# Shaping a minibinder against an archaeal haloacid dehalogenase

A methionine sits on a helix of the haloacid dehalogenase from a Thermoprotei archaeon, a flexible, greasy side chain in a stretch rich in arginine and lysine. That helix and part of another form the target site for a 63-residue minibinder. The structures and the changes in binding described here all come from computation, and none has been checked by measurement.

Target sequence: MFKRGCREEIDTRRFRAKLMLVMALLKELKLRVENNAEVVRRSRARLLERARVIRERFGESYAARLFKEARSYEVVEAHLRYVSALLERLLIRLETLVVAGSIFEAAALASQVVRELKRSLVYKMPQFGVVVDEVDRASRELVEVSRSAGYAPSKSVVSEEAKRILREAEALVASQEMENR

Starting binder: DEIDELLNADPSDGDEQAQQIAIARLYRLYRRSGDPEIRERARKKLRAFLKTEYGLADDDFDD

Predicted complex (target, then binder):
């Protein structure tokens, strides 16, 4: 008769509410990432315009550093677009899992993907550190509740789903770049 | 003024995405504000949003 004790130790309504909070935090993070990507795009455009003016007035050699810096902004923007795509695919999958009632799997998946995001985004862009830490904390708390109550999904299943989301985000960015060309 | 707009937001107003953004911002305000009055207002507003969006009872979040 242990099945009932393990499942009833979790207040499902409270767990679901905190999962919805995690998803809301992810949506707000996606908005911040998208806004930053737009700022970077506009900064690159201004830098290119300045570089073209300097090239026309003073010659190619004087503008070369500005063009090199503009290429660096392009790399930063590409990374932010990848992170936005990652969050989009994650949110779509989390919403599907929630509708299916798979709230413990959703929490584990969110935690796993956020851990990967923390490494990739915060390392390159420390300004996201506080926001990502809040999402990470909230998702980890859910996983700890699930684990301590004996309801943790398979680590290999969660890891494979996280890898799939990463690959889907890469594909989405590649498709967007083809359309922009 | 951005904080005042957030603390005075109507939970039944706006689309689903706007409401979810408000939830995230209220949560961060609740966790991060140094002003106890603002934290309590944020907590109450957050509960109102969570009740409206998800039909949830009085759950709290760790400080």
């Amino acid at each position: 008769m242990f099945k009932r004790g393990c499942r009833e130790e979790i207040d499902t309504r409270r767990f679901r509410a905190k999962l919805m909070l995690v998803m809301a935090l992810l949506k707000e993070l996606k908005l911040r990432v998208e806004n930053n990507a737009e700022v970077v795009r506009r900064s690159r455009a201004r830098l290119l315009e300045r570089a073209r003016v300097i090239r026309e007035r003073f010659g190619e050699s004087y503008a070369a550093r500005l063009f090199k810096e503009a290429r660096s902004y392009e790399v930063v923007e590409a990374h932010l677009r990848y992170v936005s795509a990652l969050l989009e695919r994650l949110l779509i999958r989390l919403e599907t899992l929630v509708v299916a009632g798979s709230i413990f799997e959703a929490a584990a998946l969110a935690s796993q993907v956020v851990r990967e995001l923390k490494r990739s985004l915060v390392y390159k862009m420390p300004q996201f550190g506080v926001v990502v830490d809040e999402v990470d904390r909230a998702s980890r708390e859910l996983v700890e509740v699930s684990r301590s109550a004996g309801y943790a999904p398979s680590k290999s299943v969660v890891s494979e789903e996280a890898k799939r989301i990463l690959r889907e985000a890469e594909a989405l960015v590649a498709s967007q770049e083809m359309e922009n060309r | 003024d951005e904080i005042d707009e957030l603390l005075n937001a109507d939970p039944s107003d706006g689309d689903e995405q706007a409401q979810q953004i408000a939830i995230a911002r209220l949560y961060r305000l609740y966790r991060r504000s140094g002003d106890p009055e603002i934290r309590e207002r944020a907590r109450k507003k957050l509960r109102a949003f969570l009740k409206t969006e998800y039909g949830l009872a009085d759950d709290d979040f760790d400080d």

At the start, the binder's second helix lies across target residues L21 to E28 and reaches V130 and E134. Its third helix meets the target's methionine, M20, and its tail runs past R14, A17 and K18. Every substitution is made in the binder, and each trial is compared with the working design, the best one so far.

## Trial 1: Q20->Y + L50->F + Y54->F

Q: Binder Q20 packs against target A24 and K27, hydrogen bonding to the latter. In the third helix, L50 has no steady contact and Y54 touches target M20. What happens with aromatic rings at all three positions?

A: The modelled interface improves, and this becomes the working design. Y20 covers target M20, M23, A24 and K27, while F50 and F54 both meet A17 and M20, with F54 also reaching R16. Binder F49 joins in at M20, and Q17 now hydrogen bonds to target K27. Enclosing the methionine in rings probably helps, though no single substitution can take the credit.

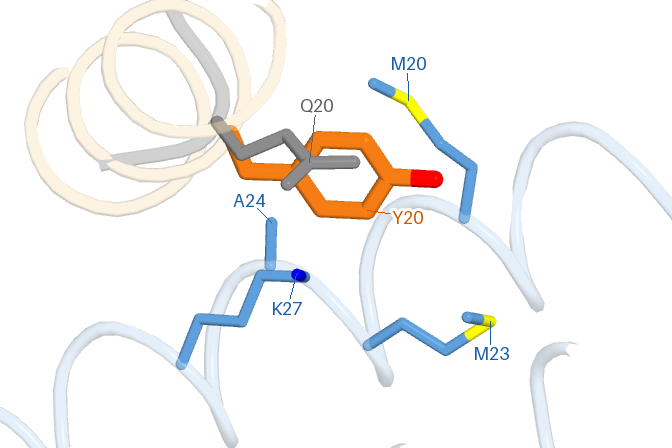
Q20->Y beside target M20, M23, A24 and K27, with the old side chain gray, the new one orange and target residues blue. Here and below, any dashes link polar atoms that lie close in one sampled model; only those that persist from model to model count as bonds in the text.

## Trial 2: Q17->R

Q: Binder Q17, in the second helix, hydrogen bonds to target K27. How does arginine fare there?

A: Predicted binding is reduced, so glutamine stays. R17 finds no steady partner, the binder's salt bridges to target E28 and R14 from R28 and D60 disappear, and F50 leaves target M20. Arginine cannot accept a hydrogen bond from lysine and shares its charge, a likely mismatch.

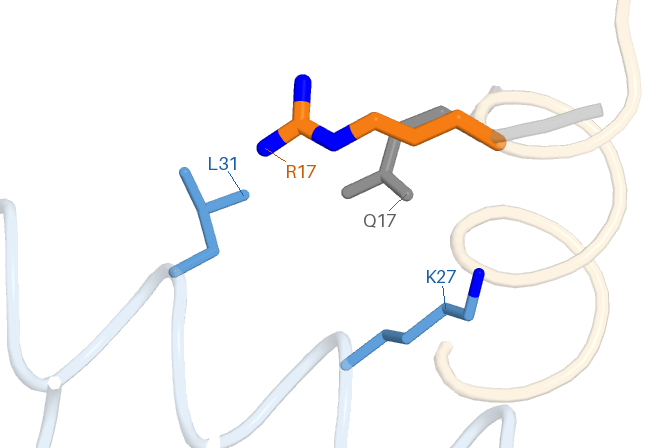
Q17->R with target K27 and L31.

## Trial 3: F49->K

Q: Binder F49 rests on target M20. What does lysine do in its place?

A: The variant is expected to be a weaker binder and is dropped. K49 hardly reaches the methionine. A slim, charged side chain presumably covers this nonpolar surface less well than a ring.

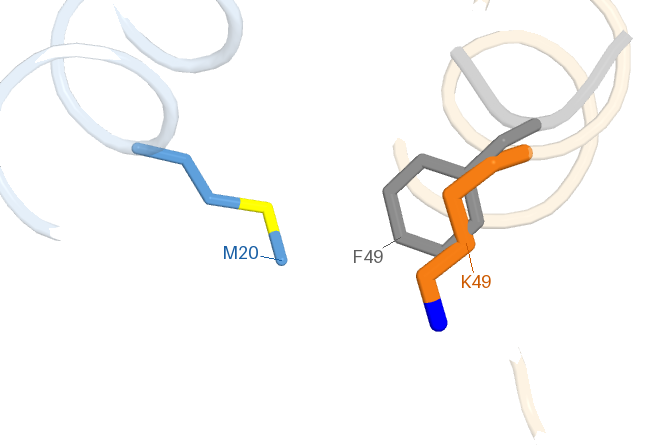
F49->K with target M20.

## Trial 4: D60->E

Q: In the binder's tail, D60 lies against target R14 and forms a salt bridge with it. Does an acid one carbon longer make a difference?

A: Predicted binding is improved, and E60 is kept. Its salt bridge goes to target R13, despite the like charge of target D11 nearby. Elsewhere, binder R31 replaces R28 as the partner of target E134, and I23 meets target M20. The extra reach may let the binder settle more comfortably.

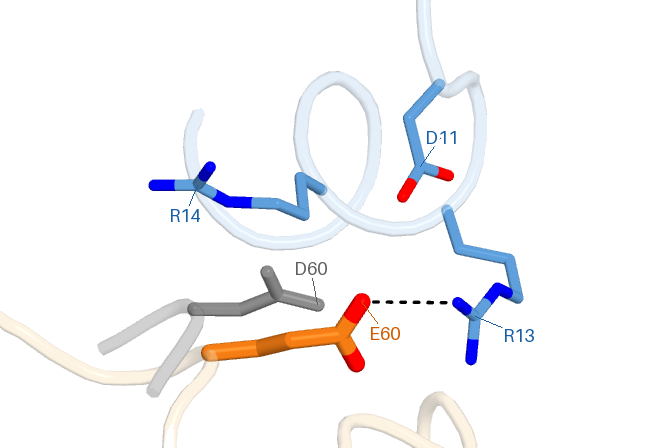
D60->E with target D11, R13 and R14.

## Trial 5: F54->Y

Q: Binder F54 packs against target R16, A17 and M20. What comes of restoring the original tyrosine?

A: The modelled interface improves, and Y54 enters the working design. It touches the same residues as phenylalanine, so the contacts do not explain the gain.

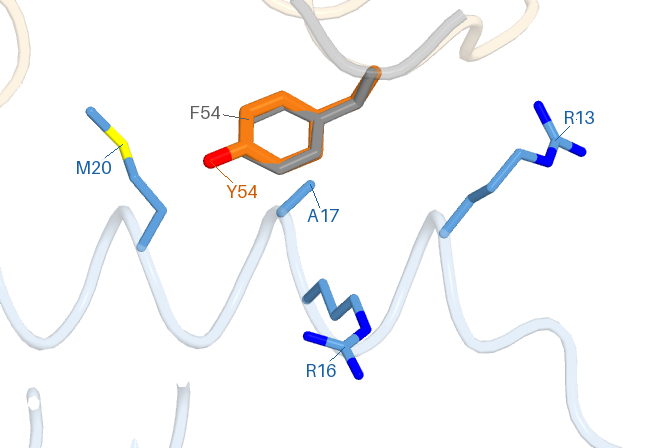
F54->Y with target R13, R16, A17 and M20.

## Trial 6: I21->M

Q: Binder I21, in the second helix, sits against target K27, E28 and L31. How does unbranched methionine compare?

A: Predicted binding is reduced, and isoleucine remains. M21 keeps K27 and E28 but loses L31. Binder R25 also stops packing on target E28, and L56 on target A17. The stiffer, branched isoleucine may fill this spot better.

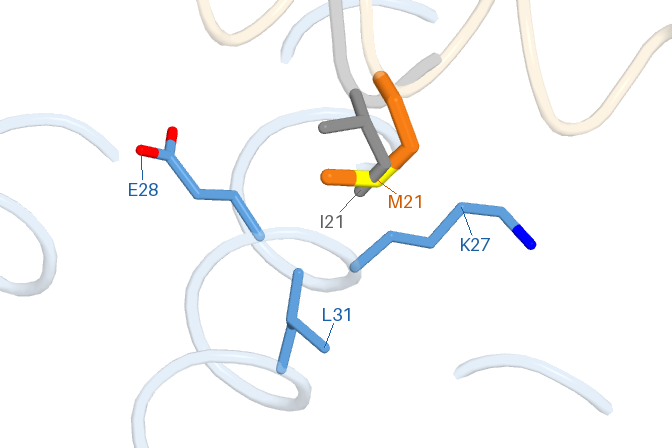
I21->M with target K27, E28 and L31.

## Trial 7: Q17->L + F49->L + G55->P

Q: Binder Q17 hydrogen bonds to target K27, F49 touches target M20, and the backbone of loop residue G55 hydrogen bonds to target R13. What follows from two leucines and a proline?

A: The modelled interface deteriorates sharply, and the set is discarded. No reliable binding arrangement emerges, so new contacts cannot be read. Leucine's side chain cannot hydrogen bond, a ring is lost, and proline restricts the backbone where glycine leaves it free. Any of these could be responsible.

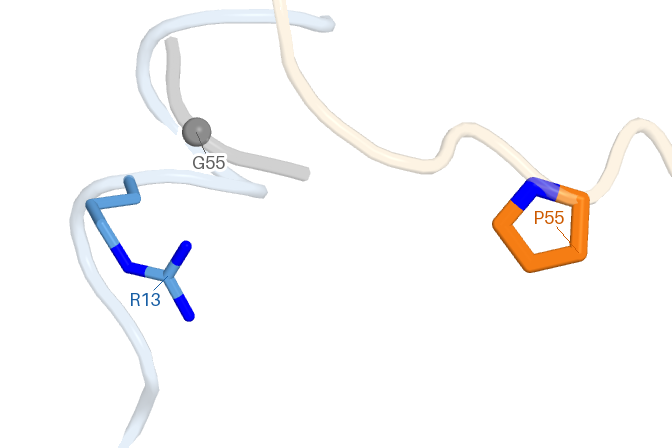
G55->P near target R13, with the variant laid onto the earlier design's pose.

## Trial 8: F50->Y

Q: Binder F50 packs against target A17 and M20. What is the effect of adding a hydroxyl?

A: This is expected to be a much weaker binder, and F50 stays. The placement of the variant is too uncertain to interpret. One plausible reason is that the ring's tip sits in a tight, nonpolar space, where a hydroxyl would have neither room nor a partner.

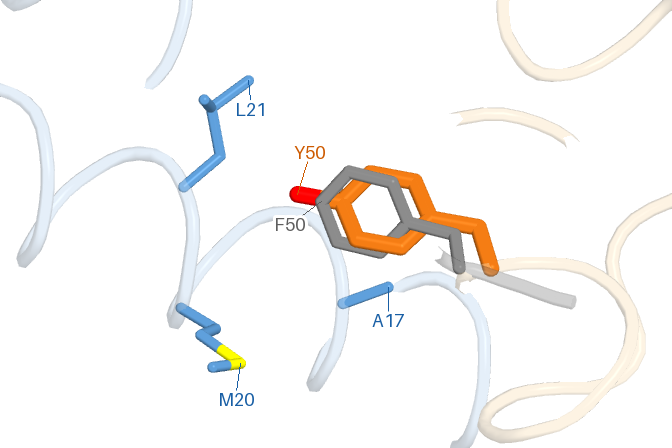
F50->Y with target A17, M20 and L21.

## Trial 9: L56->F

Q: Binder L56, in the loop after the third helix, touches target R13, R14 and A17. How does a larger hydrophobic side chain do?

A: Predicted binding is greatly reduced, so leucine is retained. The complex has no dependable geometry. A rigid ring may be too bulky to sit where leucine does, close against the target helix.

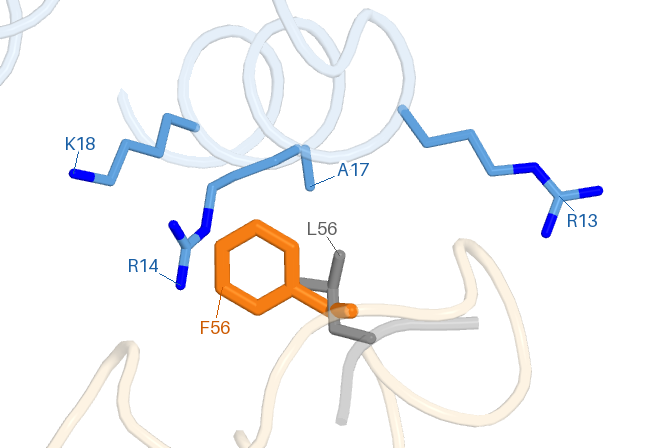
L56->F with target R13, R14, A17 and K18.

## Trial 10: Y27->Q + R31->L + L56->Q

Q: Binder Y27 covers target L21 and L25. R31 forms a salt bridge with target E134 while lying near R137, and L56 touches target R13, R14 and A17. What if polar and greasy character are redistributed among them?

A: The modelled interface deteriorates severely, and none of the substitutions is kept. The binder cannot be placed with confidence. Glutamine probably makes poor cover for nonpolar surfaces, and leucine cannot form a salt bridge, but these effects are not separable here.

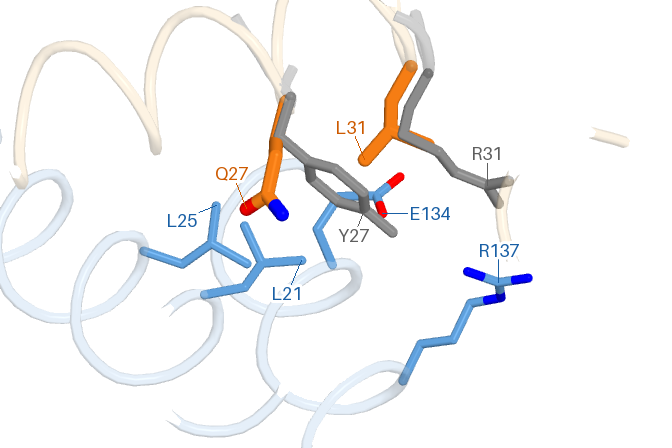
Y27->Q + R31->L near target L21, L25, E134 and R137, with the variant laid onto the earlier design's pose.

## Trial 11: Q17->N + R28->L + R32->H

Q: Binder Q17 hydrogen bonds to target K27. Binder R28 pairs with target E28 and touches V131, close to the target's own R32, while binder R32 rests on target V130. What do three shorter side chains bring?

A: The result is expected to be a stronger binder, and all three are carried forward. N17 preserves the bond to K27, L28 packs on target L25 and V131, and H32 adds packing and a hydrogen bond with target E134. Binder L56 loses target A17, and E60 loses a backbone bond to target R14. Trading a salt bridge for nonpolar packing and less repulsion may pay off, though the substitutions are only tested together.

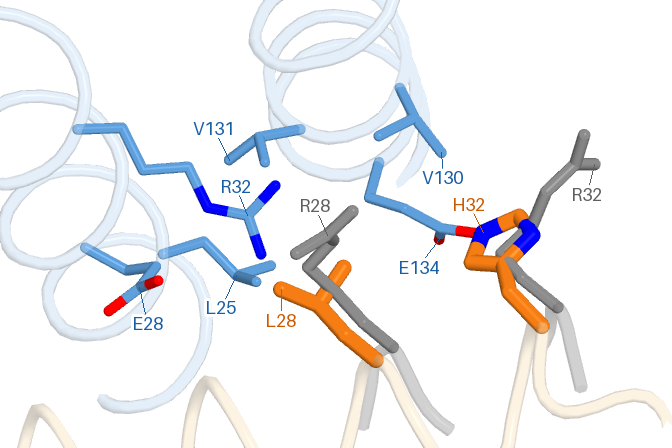
R28->L + R32->H with target L25, E28, R32, V130, V131 and E134.

## Trial 12: I23->V

Q: Binder I23 touches target M20 from the second helix. Does trimming a carbon matter?

A: Predicted binding is essentially unchanged, and the working design keeps I23. Valine still reaches M20, which suggests that either branched side chain suffices.

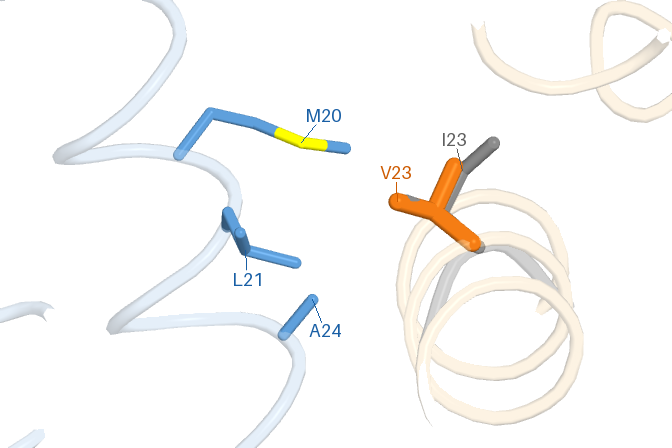
I23->V with target M20, L21 and A24.

## Trial 13: T52->V

Q: Binder T52, in the third helix, has no steady contact with the target. What does swapping its hydroxyl for a methyl do?

A: The modelled interface holds about level, so T52 stays. Valine makes no steady contact either, which probably explains the tie. Binder E60 regains its backbone bond to target R14 without evident benefit.

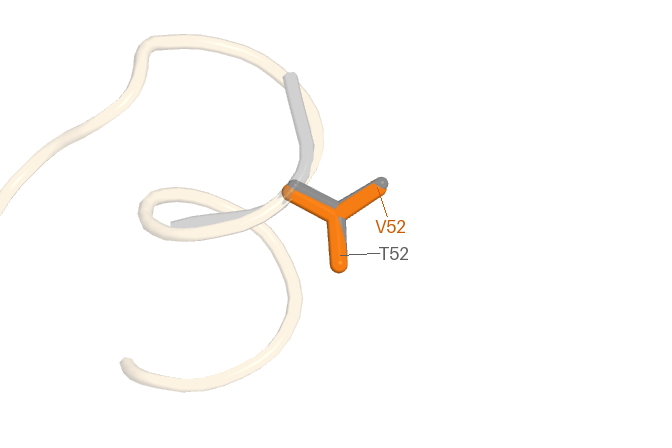
T52->V, with no target residue close enough to be drawn.

## Trial 14: A24->K

Q: Binder A24 nestles against the target's A24, L25 and E28. How does lysine fare beside that glutamate?

A: Predicted binding is sharply reduced, and alanine is retained. K24 does form a salt bridge with E28, but it loses L25. Binder N17 and I21 both let go of target K27, and I21 leaves E28 too. The long side chain probably pries apart helices that alanine allows to sit close.

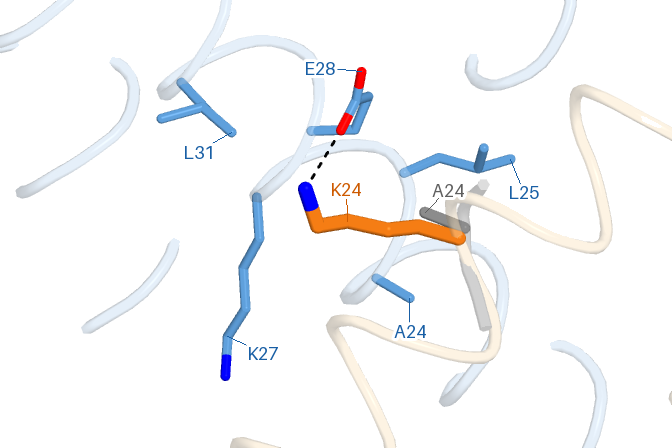
A24->K with target A24, L25, K27, E28 and L31.

## Trial 15: R31->K + E37->D + Y54->F

Q: Binder R31 forms a salt bridge with target E134, E37 has no steady contact, and Y54 packs on target R16, A17 and M20. What do three conservative substitutions add up to?

A: Predicted binding is about the same, and the working design stands. K31 still touches E134 and lies near target R137, but lacks the salt bridge. D37 stays out of contact, F54 matches the tyrosine's packing, and E60 recovers its backbone bond to target R14. The salt bridge looks dispensable, unless another change offsets its loss.

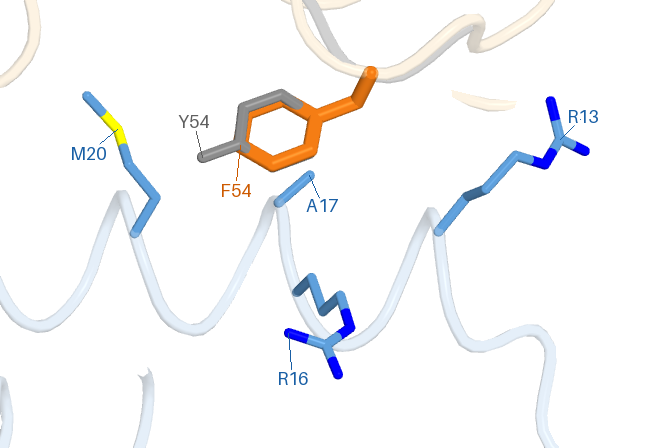
Y54->F with target R13, R16, A17 and M20.

## Trial 16: E5->A + T52->V + Y54->F

Q: Binder E5, in the first helix, and T52 have no steady target contacts, while Y54 meets target R16, A17 and M20. What happens when all three lose their polar groups?

A: The modelled interface neither improves nor deteriorates appreciably, and the set is not adopted. A5 and V52 remain off the interface and F54 keeps the same partners, which may be why little shifts. The backbone bond from E60 to target R14 reappears.

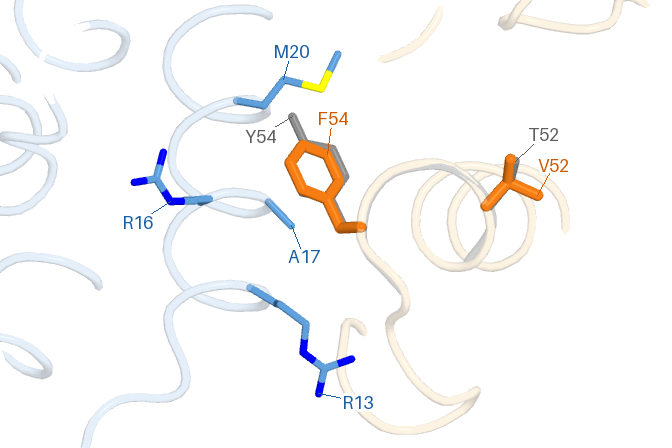
Y54->F + T52->V with target R13, R16, A17 and M20.

## Trial 17: Y54->F

Q: Binder Y54 lies against target R16, A17 and M20. What does removing its hydroxyl do on its own?

A: Predicted binding is virtually unchanged, so Y54 stays. F54 packs on the same residues, and E60 again bonds to target R14 through the backbone. Tyrosine's advantage in trial 5 does not recur here, so any preference between the rings appears uncertain or dependent on the surrounding design.

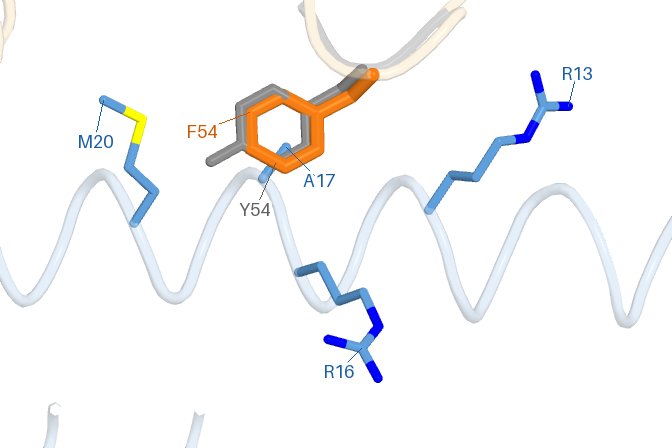
Y54->F alone, with target R13, R16, A17 and M20.

## The resulting design

The best design overall comes from trial 11. It differs from the start by Q17->N + Q20->Y + R28->L + R32->H + L50->F + D60->E. Its modelled interface is confident, and it is expected to be a far stronger binder than the starting design.

Final binder: DEIDELLNADPSDGDENAQYIAIARLYLLYRHSGDPEIRERARKKLRAFFKTEYGLADDEFDD

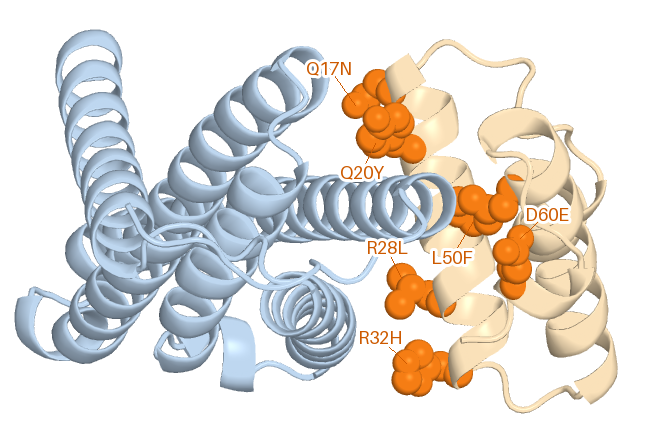
The whole final complex, with the target pale blue, the binder pale orange and side chains that differ from the start as orange spheres.

## What this target wants

The predictions favor nonpolar cover around target M20, supplied by aromatic rings at binder positions 20, 49, 50 and 54, with isoleucine or valine at 23. Position 54 takes tyrosine or phenylalanine, whereas 50 strongly prefers phenylalanine to tyrosine.

Along the binder's second helix, they favor branched I21 and small A24. Y27 and L28 cover target L21, L25 and V131, although both are tested only alongside other substitutions. At the edges, the favored designs offer target K27 a neutral amide from position 17, and target E134 polar partners from 31 and 32. In the tail, L56 lies against target R13 and R14, and glutamate at 60 reaches R13.

The predictions argue against arginine at binder position 17, lysine at 49, methionine at 21 and especially added bulk at 24, 50 or 56. A new salt bridge is unlikely to repay the loss of close packing.